User: The target is a cupin domain-containing protein from Actinomycetes, and the sequence may be only one domain of it.

Target sequence: MSYPESVYFGDTGETIATLRPATGEADILMESGVRVSYLTTAAQSAGEFGLYRWDFGDQATGPAPHFHRSISESFFVLSGIVTLFDGAQEHETGPGDFLFVPKGGIHSFRNDHGPASMLILFTPGAPREGYFELLGEVAAGRLAFTPEEWVAICKDNDQFYPDTAPR

Starting binder, a nanobody numbered sequentially along its chain: EVQLVESGGGLVQPGGSLRLSCVGSGRNFELYIMGWYRQAPGQEPEFLARIWITGSTYYADSVKGRFTISRDLAKSTVYLQMDYLKPEDTAVYYCNAESLLFGGEAWGQGTQVTVSS

Backbone model:
Amino acid sequence: MSYPESVYFGDTGETIATLRPATGEADILMESGVRVSYLTTAAQSAGEFGLYRWDFGDQATGPAPHFHRSISESFFVLSGIVTLFDGAQEHETGPGDFLFVPKGGIHSFRNDHGPASMLILFTPGAPREGYFELLGEVAAGRLAFTPEEWVAICKDNDQFYPDTAPR
Amino acid sequence: EVQLVESGGGLVQPGGSLRLSCVGSGRNFELYIMGWYRQAPGQEPEFLARIWITGSTYYADSVKGRFTISRDLAKSTVYLQMDYLKPEDTAVYYCNAESLLFGGEAWGQGTQVTVSS
């Protein structure tokens, strides 16, 4: 295996890094108290990855077990306890714990023990921002969709559910 | 977040039928994957049936052909029709909801079904 082919051919290193301070406002505040911060989006990374900070509030929240067909997803716990499902069993994970979910891997996450924080990494980058924003609007009751529309939304956002409850 | 209340359990003779109801309250009921489970004393919980947000259904082999899950979204209700009941169907039956969004998981308190002559 070799390094990827070069794509920067300047001589001065003129491209500029971007700092996102931890004290900044979240990009999404969900009614449940979840805050989502866009650390690097697919647009910013030219499709290379997406990185998000996911801050849970007091309310226990999380999605049903699901998988992705085009992206991998990784979780790194920053604080508190996050229940991570790896497709076979649930793990109560804490700061420094990491879960890599390959494409097709069934997973879920939930904050069963109060406030918690984690990073979510997607590779390659995908337009997850629109999906998360849509979910926040629906949860707040500001948008509604029919079941047929939801099937299309899930498919368009690489969101697939197994036939049985894996837990 | 939804809250679930089951009803319709009771005593029935072998070969009989019973319909369980599960009424959900709360926002976005239509965005929950709904299911039925049962647990007999001293046994692990057993999955029975699931209905997706599209209305598509899935059944455990042990009940396929005898049990039917259905729903009425206007009433925020999920049903389990149980036909040809056997003594081994005796258990506490639980309704379950799992959010497609980030609303978590909910369980009802259960309803007792007893199949006995």
């Amino acid at each position: 295996m070799s390094y990827p082919e070069s794509v920067y051919f300047g001589d001065t290193g003129e491209t500029i890094a971007t700092l996102r301070p931890a004290t900044g406002e979240a990009d999404i505040l969900m009614e449940s108290g979840v805050r989502v911060s866009y650390l690097t989006t697919a647009a910013q990374s030219a499709g290379e990855f997406g990185l998000y900070r996911w801050d849970f509030g007091d309310q226990a929240t999380g999605p049903a077990p699901h998988f992705h067909r085009s992206i991998s997803e990784s979780f790194f716990v920053l604080s508190g306890i996050v229940t991570l499902f790896d497709g076979a069993q649930e793990h109560e994970t804490g700061p420094g714990d990491f879960l890599f979910v390959p494409k097709g891997g069934i997973h879920s996450f939930r904050n069963d023990h109060g406030p918690a924080s984690m990073l979510i990494l997607f590779t390659p980058g995908a337009p997850r921002e629109g999906y998360f924003e849509l979910l926040g609007e629906v949860a707040a009751g500001r948008l509604a969709f029919t079941p047929e529309e939801w099937v299309a939304i899930c498919k368009d956002n690489d969101q697939f559910y197994p036939d049985t409850a894996p837990r | 977040e939804v809250q679930l209340v089951e009803s319709g359990g009771g005593l029935v003779q072998p070969g009989g039928s019973l319909r369980l109801s599960c009424v959900g309250s709360g926002r976005n009921f239509e965005l929950y994957i709904m299911g039925w489970y049962r647990q007999a004393p001293g046994q692990e919980p057993e999955f029975l049936a699931r209905i997706w947000i599209t209305g598509s259904t899935y059944y455990a082999d042990s009940v396929k052909g005898r049990f039917t899950i259905s729903r009425d979204l206007a009433k925020s209700t999920v049903y389990l029709q149980m036909d040809y009941l056997k003594p081994e169907d005796t258990a506490v039956y639980y309704c379950n909801a799992e959010s497609l969004l980030f609303g978590g998981e909910a369980w009802g308190q259960g309803t007792q079904v007893t199949v006995s002559s």

The structures and binding effects discussed here are all computed from models; none has been measured.

Take I53V/S56R first, both in CDR2. Is this variant worse at binding the target than the baseline, which for now is the starting design?

Advisor: Yes, it is predicted to be worse, so the baseline stays. In the baseline, the binder's Ile53 lies against Trp150 of the target, while Ser56 has no lasting contact. Neither new side chain is placed reliably by the model. Valine is smaller than isoleucine and may cover Trp150 less well, but the pair can't be separated.

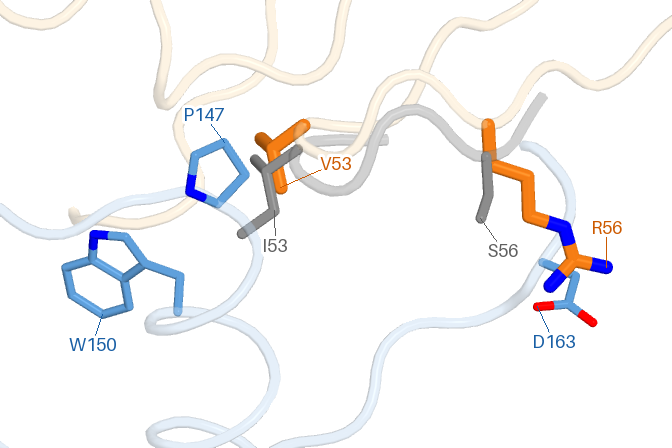
I53V/S56R in the binder, with old side chains gray, new ones orange, and the target's Pro147, Trp150 and Asp163 blue. Only one of the repeated predictions is pictured each time, with dashes for its possible hydrogen bonds; the text follows the consensus of the predictions, so the two can differ.

User: Would ordering E98L/G103P, two substitutions in CDR3, give me a better binder than the baseline?

Advisor: No, a far worse binder is predicted, and the baseline is unchanged. The binder's Glu98 touches the target's Ala64 and forms a salt bridge with Arg167; Gly103 only grazes Gly62. The modelled positions of the replacements can't be trusted. Still, leucine carries no charge, so it cannot keep the salt bridge, which probably accounts for part of the loss.

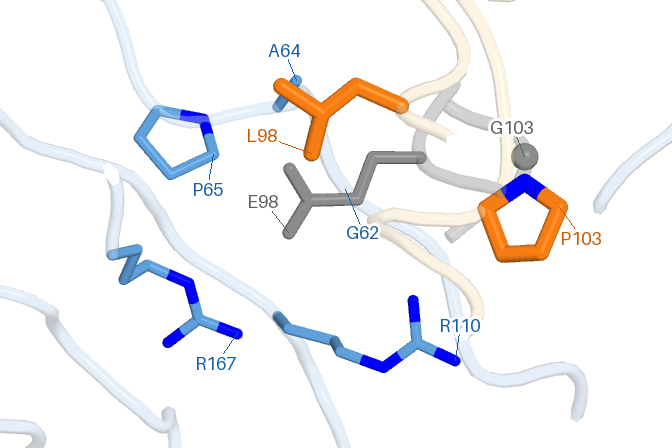
E98L/G103P in the binder, near the target's Gly62, Ala64, Pro65, Arg110 and Arg167.

User: Next is R27Q/L100Y, one substitution in CDR1 and one in CDR3. Would it likely compromise the hold of the binder on the target?

Advisor: Yes, the hold is predicted to be badly compromised, and the baseline stays. Arg27 pairs with the target's Glu31 and hydrogen bonds to the backbone of Ala139, while Leu100 rests on Tyr161. The variant's new contacts are not resolved with confidence. Glutamine is neutral, so losing the charge pair with Glu31 is a likely factor; what tyrosine does at 100 remains unclear.

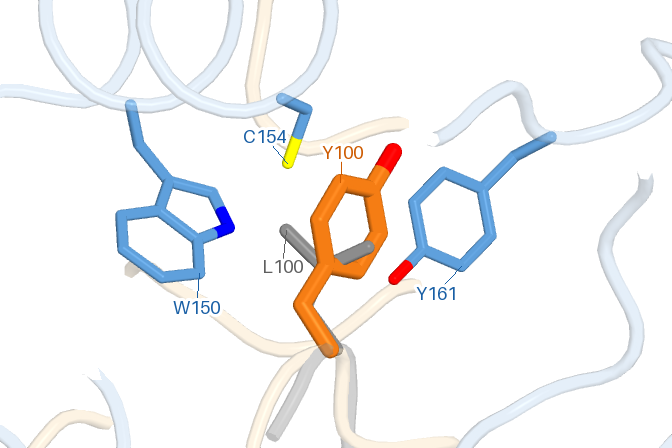
L100Y in the binder, near the target's Trp150, Cys154 and Tyr161.

User: Is the L31S/R50N variant, changed in CDR1 and CDR2, worse at binding the target than the baseline?

Advisor: Yes, it is predicted to be worse, so nothing is carried forward. Leu31 sits against the target's Trp150, and Arg50 lies along Thr164. There is no dependable model of either new side chain in place. Serine is smaller and more polar than leucine, which plausibly suits the broad aromatic face of Trp150 less, though R50N may contribute too.

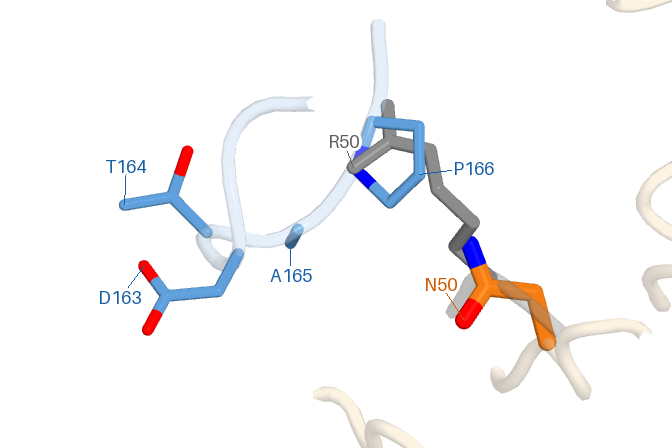
R50N in the binder, near the target's Asp163, Thr164, Ala165 and Pro166.

User: Would ordering R27K/I33N, both in CDR1, give me a better binder than the baseline?

Advisor: No, a worse binder is predicted, and the baseline holds. Arg27 makes the salt bridge to Glu31 and the hydrogen bond to the backbone of Ala139; Ile33 touches Tyr161. How the new residues sit is uncertain. Lysine keeps the positive charge, so the loss may owe more to placing polar asparagine where a greasy side chain met Tyr161, but the two effects are not isolated.

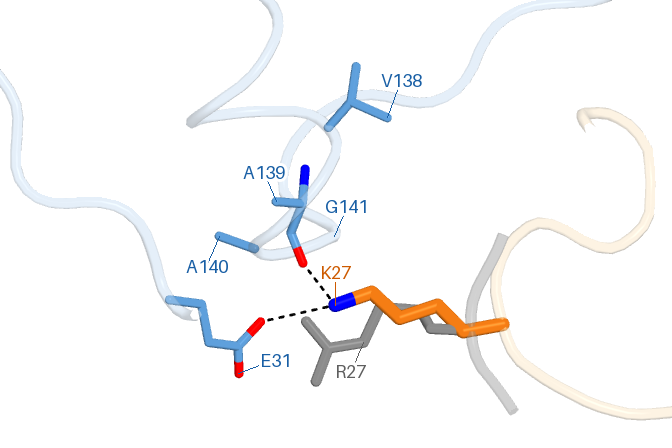
R27K in the binder, near the target's Glu31, Val138, Ala139, Ala140 and Gly141.

User: Would L31E/Y58M, in CDR1 and CDR2, likely compromise the hold of the binder on the target?

Advisor: Yes, a large loss of hold is predicted, and the baseline remains. Leu31 covers the target's Trp150 and Tyr58 rests on Thr164. The model does not settle where the substitutes go. Glutamate puts a charge where an oily side chain met an aromatic ring, a probable mismatch; Y58M also removes a ring, with an effect of its own that is unknown.

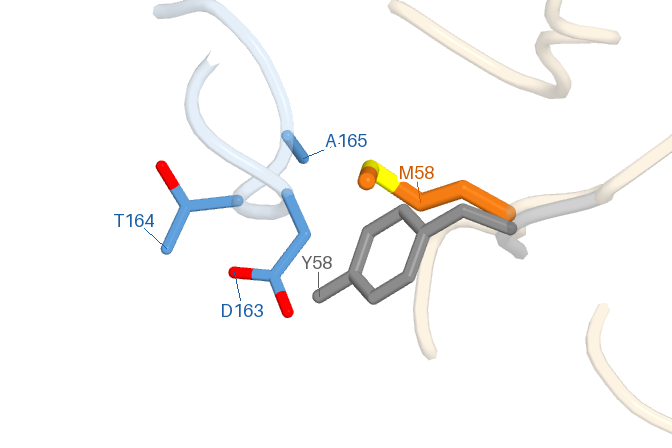
Y58M in the binder, near the target's Asp163, Thr164 and Ala165.

User: Is the E98D/S99T/L100T variant, three neighbours in CDR3, worse at binding the target than the baseline?

Advisor: No, it is predicted to be far better, and it becomes the new baseline. Asp98 keeps the contact with the target's Ala64 and the salt bridge with Arg167. Thr99 keeps the backbone pairing with Ala64 and adds contact with Pro63. Thr100 still touches Tyr161 and gains hydrogen bonds to Trp150 and, through its own backbone, to Tyr161. Threonine's side chain can hydrogen bond where leucine's cannot, which may help, but the three substitutions share the credit.

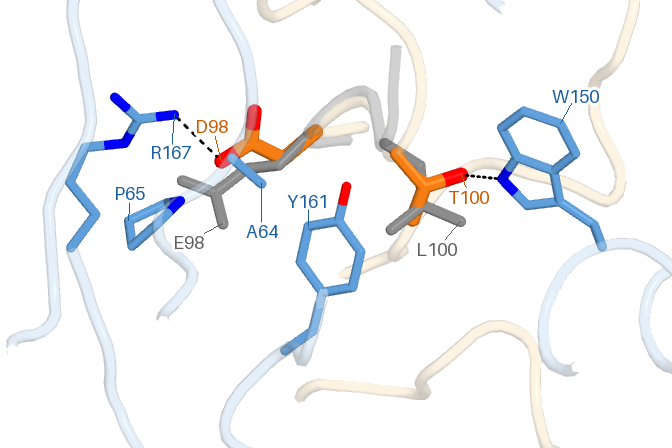
E98D and L100T in the binder, near the target's Ala64, Pro65, Trp150, Tyr161 and Arg167.

User: Would ordering I33G/L101I/G104Y, one substitution in CDR1 and two in CDR3, give me a better binder than the baseline?

Advisor: No, a far worse binder is predicted, and the baseline is kept. In it, Ile33 has only light contact with the target's Ala64 and Tyr161, Leu101 nestles against Val138, Ala139 and Trp150, and Gly104 pairs backbone to backbone with Gly62. None of the three replacements has a trustworthy placement. Tyrosine adds bulk where glycine had no side chain, a possible cause among three.

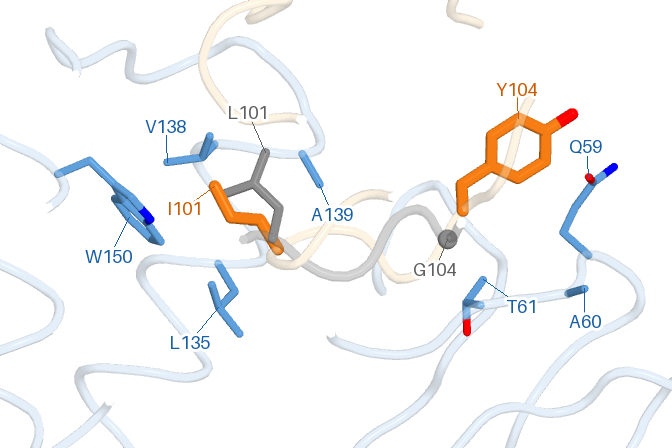
L101I/G104Y in the binder, near the target's Gln59, Ala60, Thr61, Leu135, Val138, Ala139 and Trp150.

User: Would T54L/T99S, in CDR2 and CDR3, likely compromise the hold of the binder on the target?

Advisor: Unlikely; the hold is predicted to tighten, and this variant is the new baseline. Thr54 met only the target's Val151, whereas Leu54 also reaches Pro147 and Glu148. Ser99 gives up the contact with Pro63 but keeps the backbone pairing with Ala64. Elsewhere, Leu31 gains Pro147 and Glu105 gains a salt bridge with Arg110. Leucine's larger, greasier side chain is a reasonable explanation, though not an isolated one.

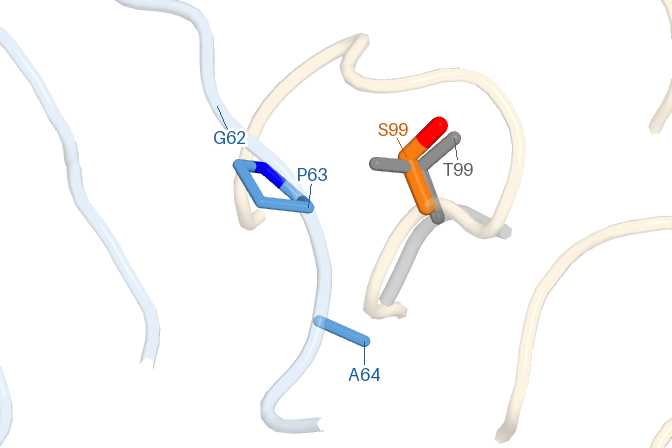
T99S in the binder, near the target's Gly62, Pro63 and Ala64.

User: Is the L31V/L54N variant, changed in CDR1 and CDR2, worse at binding the target than the baseline?

Advisor: Yes, it is predicted to be far worse, so the baseline stays. Leu31 touched both Pro147 and Trp150 of the target; Val31 keeps only Trp150. Leu54 covered Pro147, Glu148 and Val151, while Asn54 just skims Val151. Trp52 picks up contacts at Pro162 and Thr164, evidently without making up the difference. Both new side chains offer less greasy surface, which fits the predicted loss.

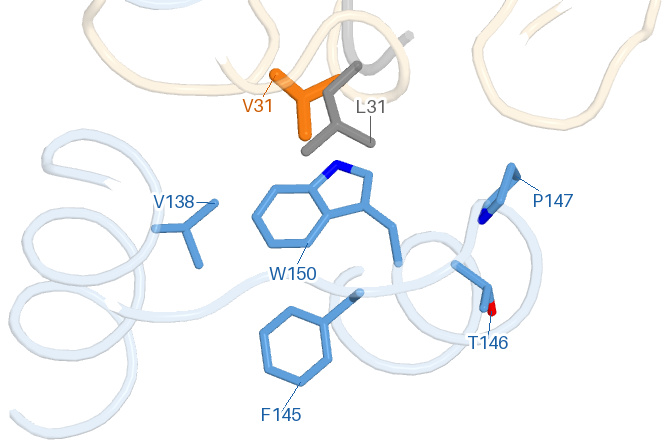
L31V in the binder, near the target's Val138, Phe145, Thr146, Pro147 and Trp150.

User: Would ordering T100L/F102L, both in CDR3, give me a better binder than the baseline?

Advisor: No, a worse binder is predicted, and the baseline stands. Leu100 touches Trp150 and Tyr161 of the target but loses both hydrogen bonds that Thr100 made to Trp150. Leu102 gains Met30 and keeps Trp54, Gly62, Pro63 and Leu135, yet gives up Phe109, Tyr131 and Gln159. Its backbone pairing with Gly62 survives. Losing threonine's polar group may matter, but the substitutions are not separated.

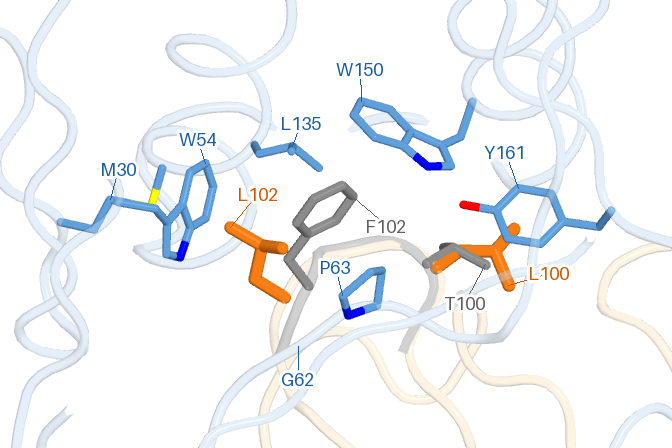
T100L/F102L in the binder, near the target's Met30, Trp54, Gly62, Pro63, Leu135, Trp150 and Tyr161.

User: Would I33Q/D98E, in CDR1 and CDR3, likely compromise the hold of the binder on the target?

Advisor: Yes, it is predicted to weaken the hold, and the baseline is retained. The contacts don't explain why. Gln33 still touches the target's Tyr161, as Ile33 did, and Glu98 keeps both the contact with Ala64 and the salt bridge with Arg167 that Asp98 made.

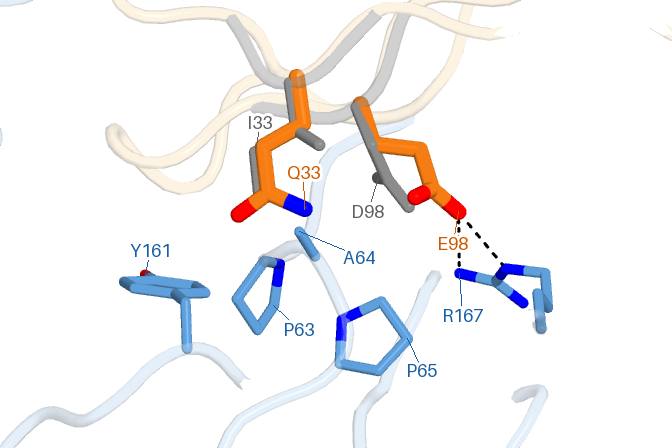
I33Q/D98E in the binder, near the target's Pro63, Ala64, Pro65, Tyr161 and Arg167.

User: Is the R27L/S99V variant, changed in CDR1 and CDR3, worse at binding the target than the baseline?

Advisor: Yes, it is predicted to be far worse, and the baseline does not move. Arg27 forms a salt bridge with the target's Glu31 and hydrogen bonds to the backbone of Ala139 and Ala140. Ser99 pairs with Ala64 through the backbone. The model is unsure of both new residues, but leucine cannot replace arginine's charge, so that pairing is a likely loss. The share due to S99V is unknown.

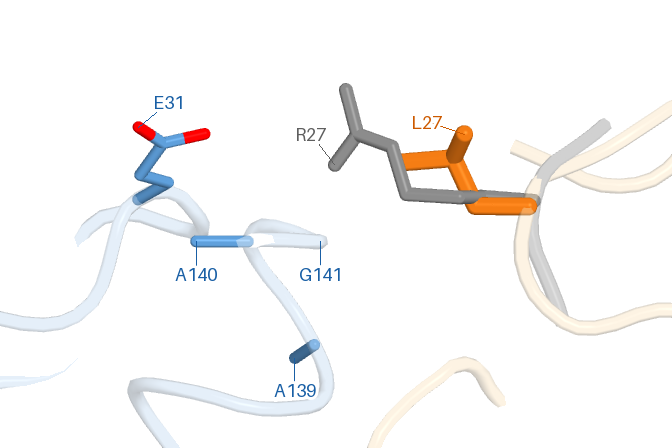
R27L in the binder, near the target's Glu31, Ala139, Ala140 and Gly141.

User: Would ordering E30G/T100L/L101G, one substitution in CDR1 and two in CDR3, give me a better binder than the baseline?

Advisor: No, a far worse binder is predicted, and the baseline remains. Gly30 leaves only a trace of Glu30's contact with the target's Pro147. Leu100 keeps a backbone hydrogen bond to Trp150 but not the additional one Thr100 made. Gly101 loses Val138 and Trp150, and Arg27 swings away from Glu31. Glycine has no side chain to fill Leu101's place, a likely contributor among the three.

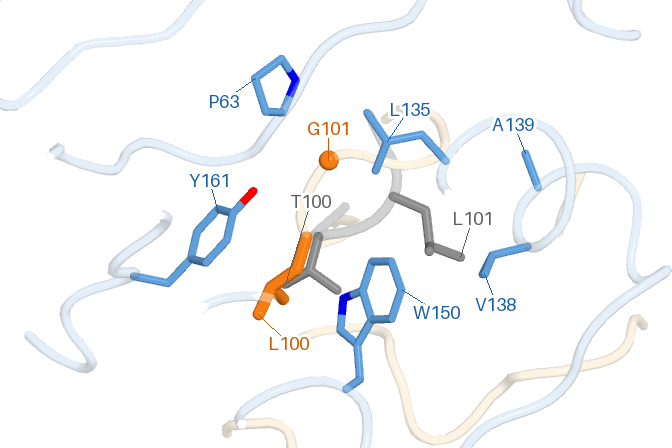
T100L/L101G in the binder, near the target's Pro63, Leu135, Val138, Ala139, Trp150 and Tyr161.

User: Would L31I/G103K, in CDR1 and CDR3, likely compromise the hold of the binder on the target?

Advisor: Yes, it is predicted to compromise the hold, so the baseline stays. Ile31 still meets the target's Pro147 and Trp150, just as Leu31 did. Lys103 leaves the light contacts around Gly62 and lies against Ala139 instead. Meanwhile Thr100 loses its backbone hydrogen bond to Trp150, and Phe102 its contact with Gly62. Those losses may contribute, but the contacts don't show which substitution is responsible.

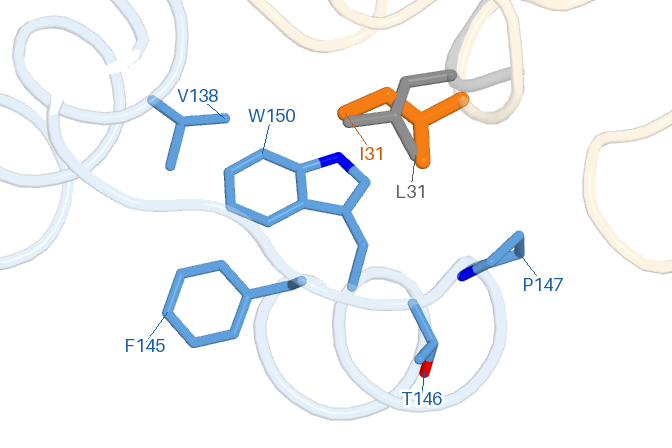
L31I in the binder, near the target's Val138, Phe145, Thr146, Pro147 and Trp150.

User: Is the E30D/F102I variant, changed in CDR1 and CDR3, worse at binding the target than the baseline?

Advisor: No, it is predicted to be better, and it becomes the new baseline. Asp30 keeps the contact with the target's Pro147. Ile102 touches fewer residues than Phe102 did: Met30, Trp54 and Gly62, with the backbone pairing to Gly62 intact. In return, Arg27 gains Gly141, Ile53 gains Pro147 and Leu101 gains Leu135. Perhaps the smaller side chain lets its neighbours settle, but that is tentative, and E30D may share the credit.

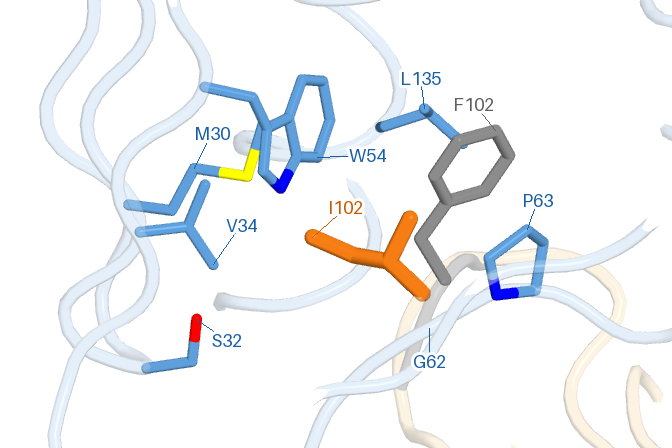
F102I in the binder, near the target's Met30, Ser32, Val34, Trp54, Gly62, Pro63 and Leu135.

User: Would ordering R50H/I102S/E105Y, one substitution in CDR2 and two in CDR3, give me a better binder than the baseline?

Advisor: No, a far worse binder is predicted, and the baseline holds. His50 trades Arg50's hydrogen bond to the backbone of the target's Asp163 for one to Thr164. Ser102 keeps the backbone pairing with Gly62 but loses its side-chain contacts with Met30 and Trp54. Tyr105 lies against Arg110 and Arg167 without the salt bridges Glu105 made. The lost charge and lost greasy contact both fit the result, in unknown proportion.

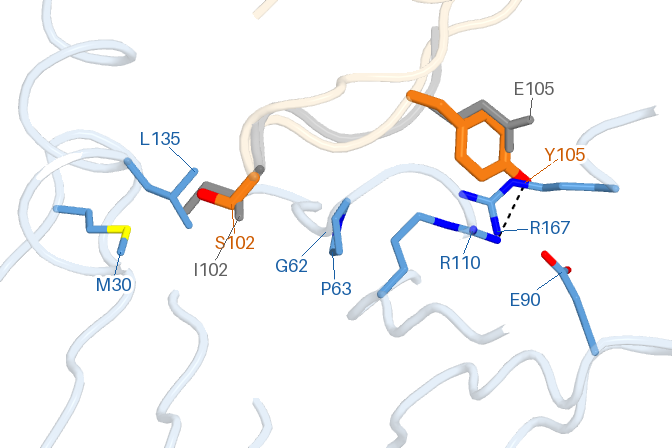
I102S/E105Y in the binder, near the target's Met30, Gly62, Pro63, Glu90, Arg110, Leu135 and Arg167.

User: Would L54F/G104R, in CDR2 and CDR3, likely compromise the hold of the binder on the target?

Advisor: Yes, severely, according to the prediction, and the baseline is unchanged. Phe54 keeps the target's Glu148 but loses Pro147 and Val151. Arg104 touches Ala60 and no longer pairs with Gly62, a role that passes to Gly103. Arg50, Trp52 and Ile53 each drop a contact as well. Large side chains at both positions may disturb the fit, though the two are not separated.

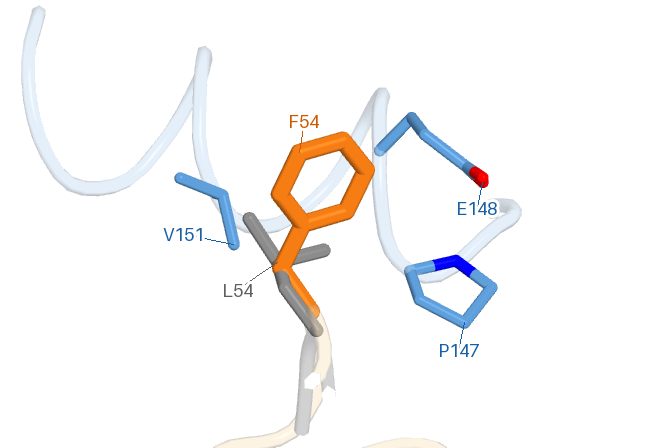
L54F in the binder, near the target's Pro147, Glu148 and Val151.

User: Which design is best overall, and how does it differ from the start?

Advisor: It is the E30D/F102I variant, predicted to bind far better than the starting design. It differs from the start by E30D, T54L, E98D, L100T and F102I; position 99 is serine again.

Final sequence: EVQLVESGGGLVQPGGSLRLSCVGSGRNFDLYIMGWYRQAPGQEPEFLARIWILGSTYYADSVKGRFTISRDLAKSTVYLQMDYLKPEDTAVYYCNADSTLIGGEAWGQGTQVTVSS

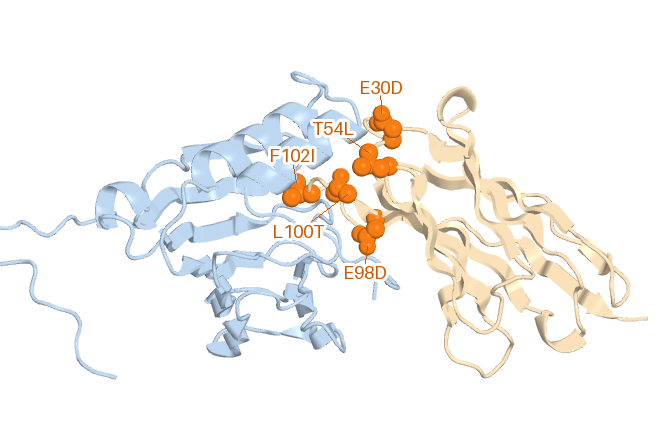
The whole modelled complex, with the target pale blue, the binder pale orange, and the side chains of E30D, T54L, E98D, L100T and F102I as orange spheres.

User: So what does this target want from a binder?

Advisor: The predictions favor a positive charge at 27, facing the target's Glu31. Arginine is the safest choice, since glutamine, leucine and even lysine all appear in losing variants. They favor a negative charge at 98 and 105, near Arg167 and Arg110. Aspartate at 98 is preferred only tentatively over glutamate, because their contacts look alike.

Greasy side chains suit 31, 54 and 101, which cover Pro147, Trp150, Val151 and Val138. Leucine is the best seen at each, and polar replacements at 31 and 54 fare badly. At 102, isoleucine is in the best design, while leucine and serine are in losing variants. Threonine at 100 looks useful for its hydrogen bonding to Trp150, as both returns to leucine come with losses. Arg50, which reaches Asp163, is also best left alone.

Keep glycine at 104, where the backbone pairs with Gly62; tyrosine and arginine there both accompany large predicted losses. Avoid stripping charge from 27, 98 or 105, and avoid trimming 101 to glycine. Nearly all of this comes from substitutions made together, so each lesson about a single position is a lead, not a proven rule.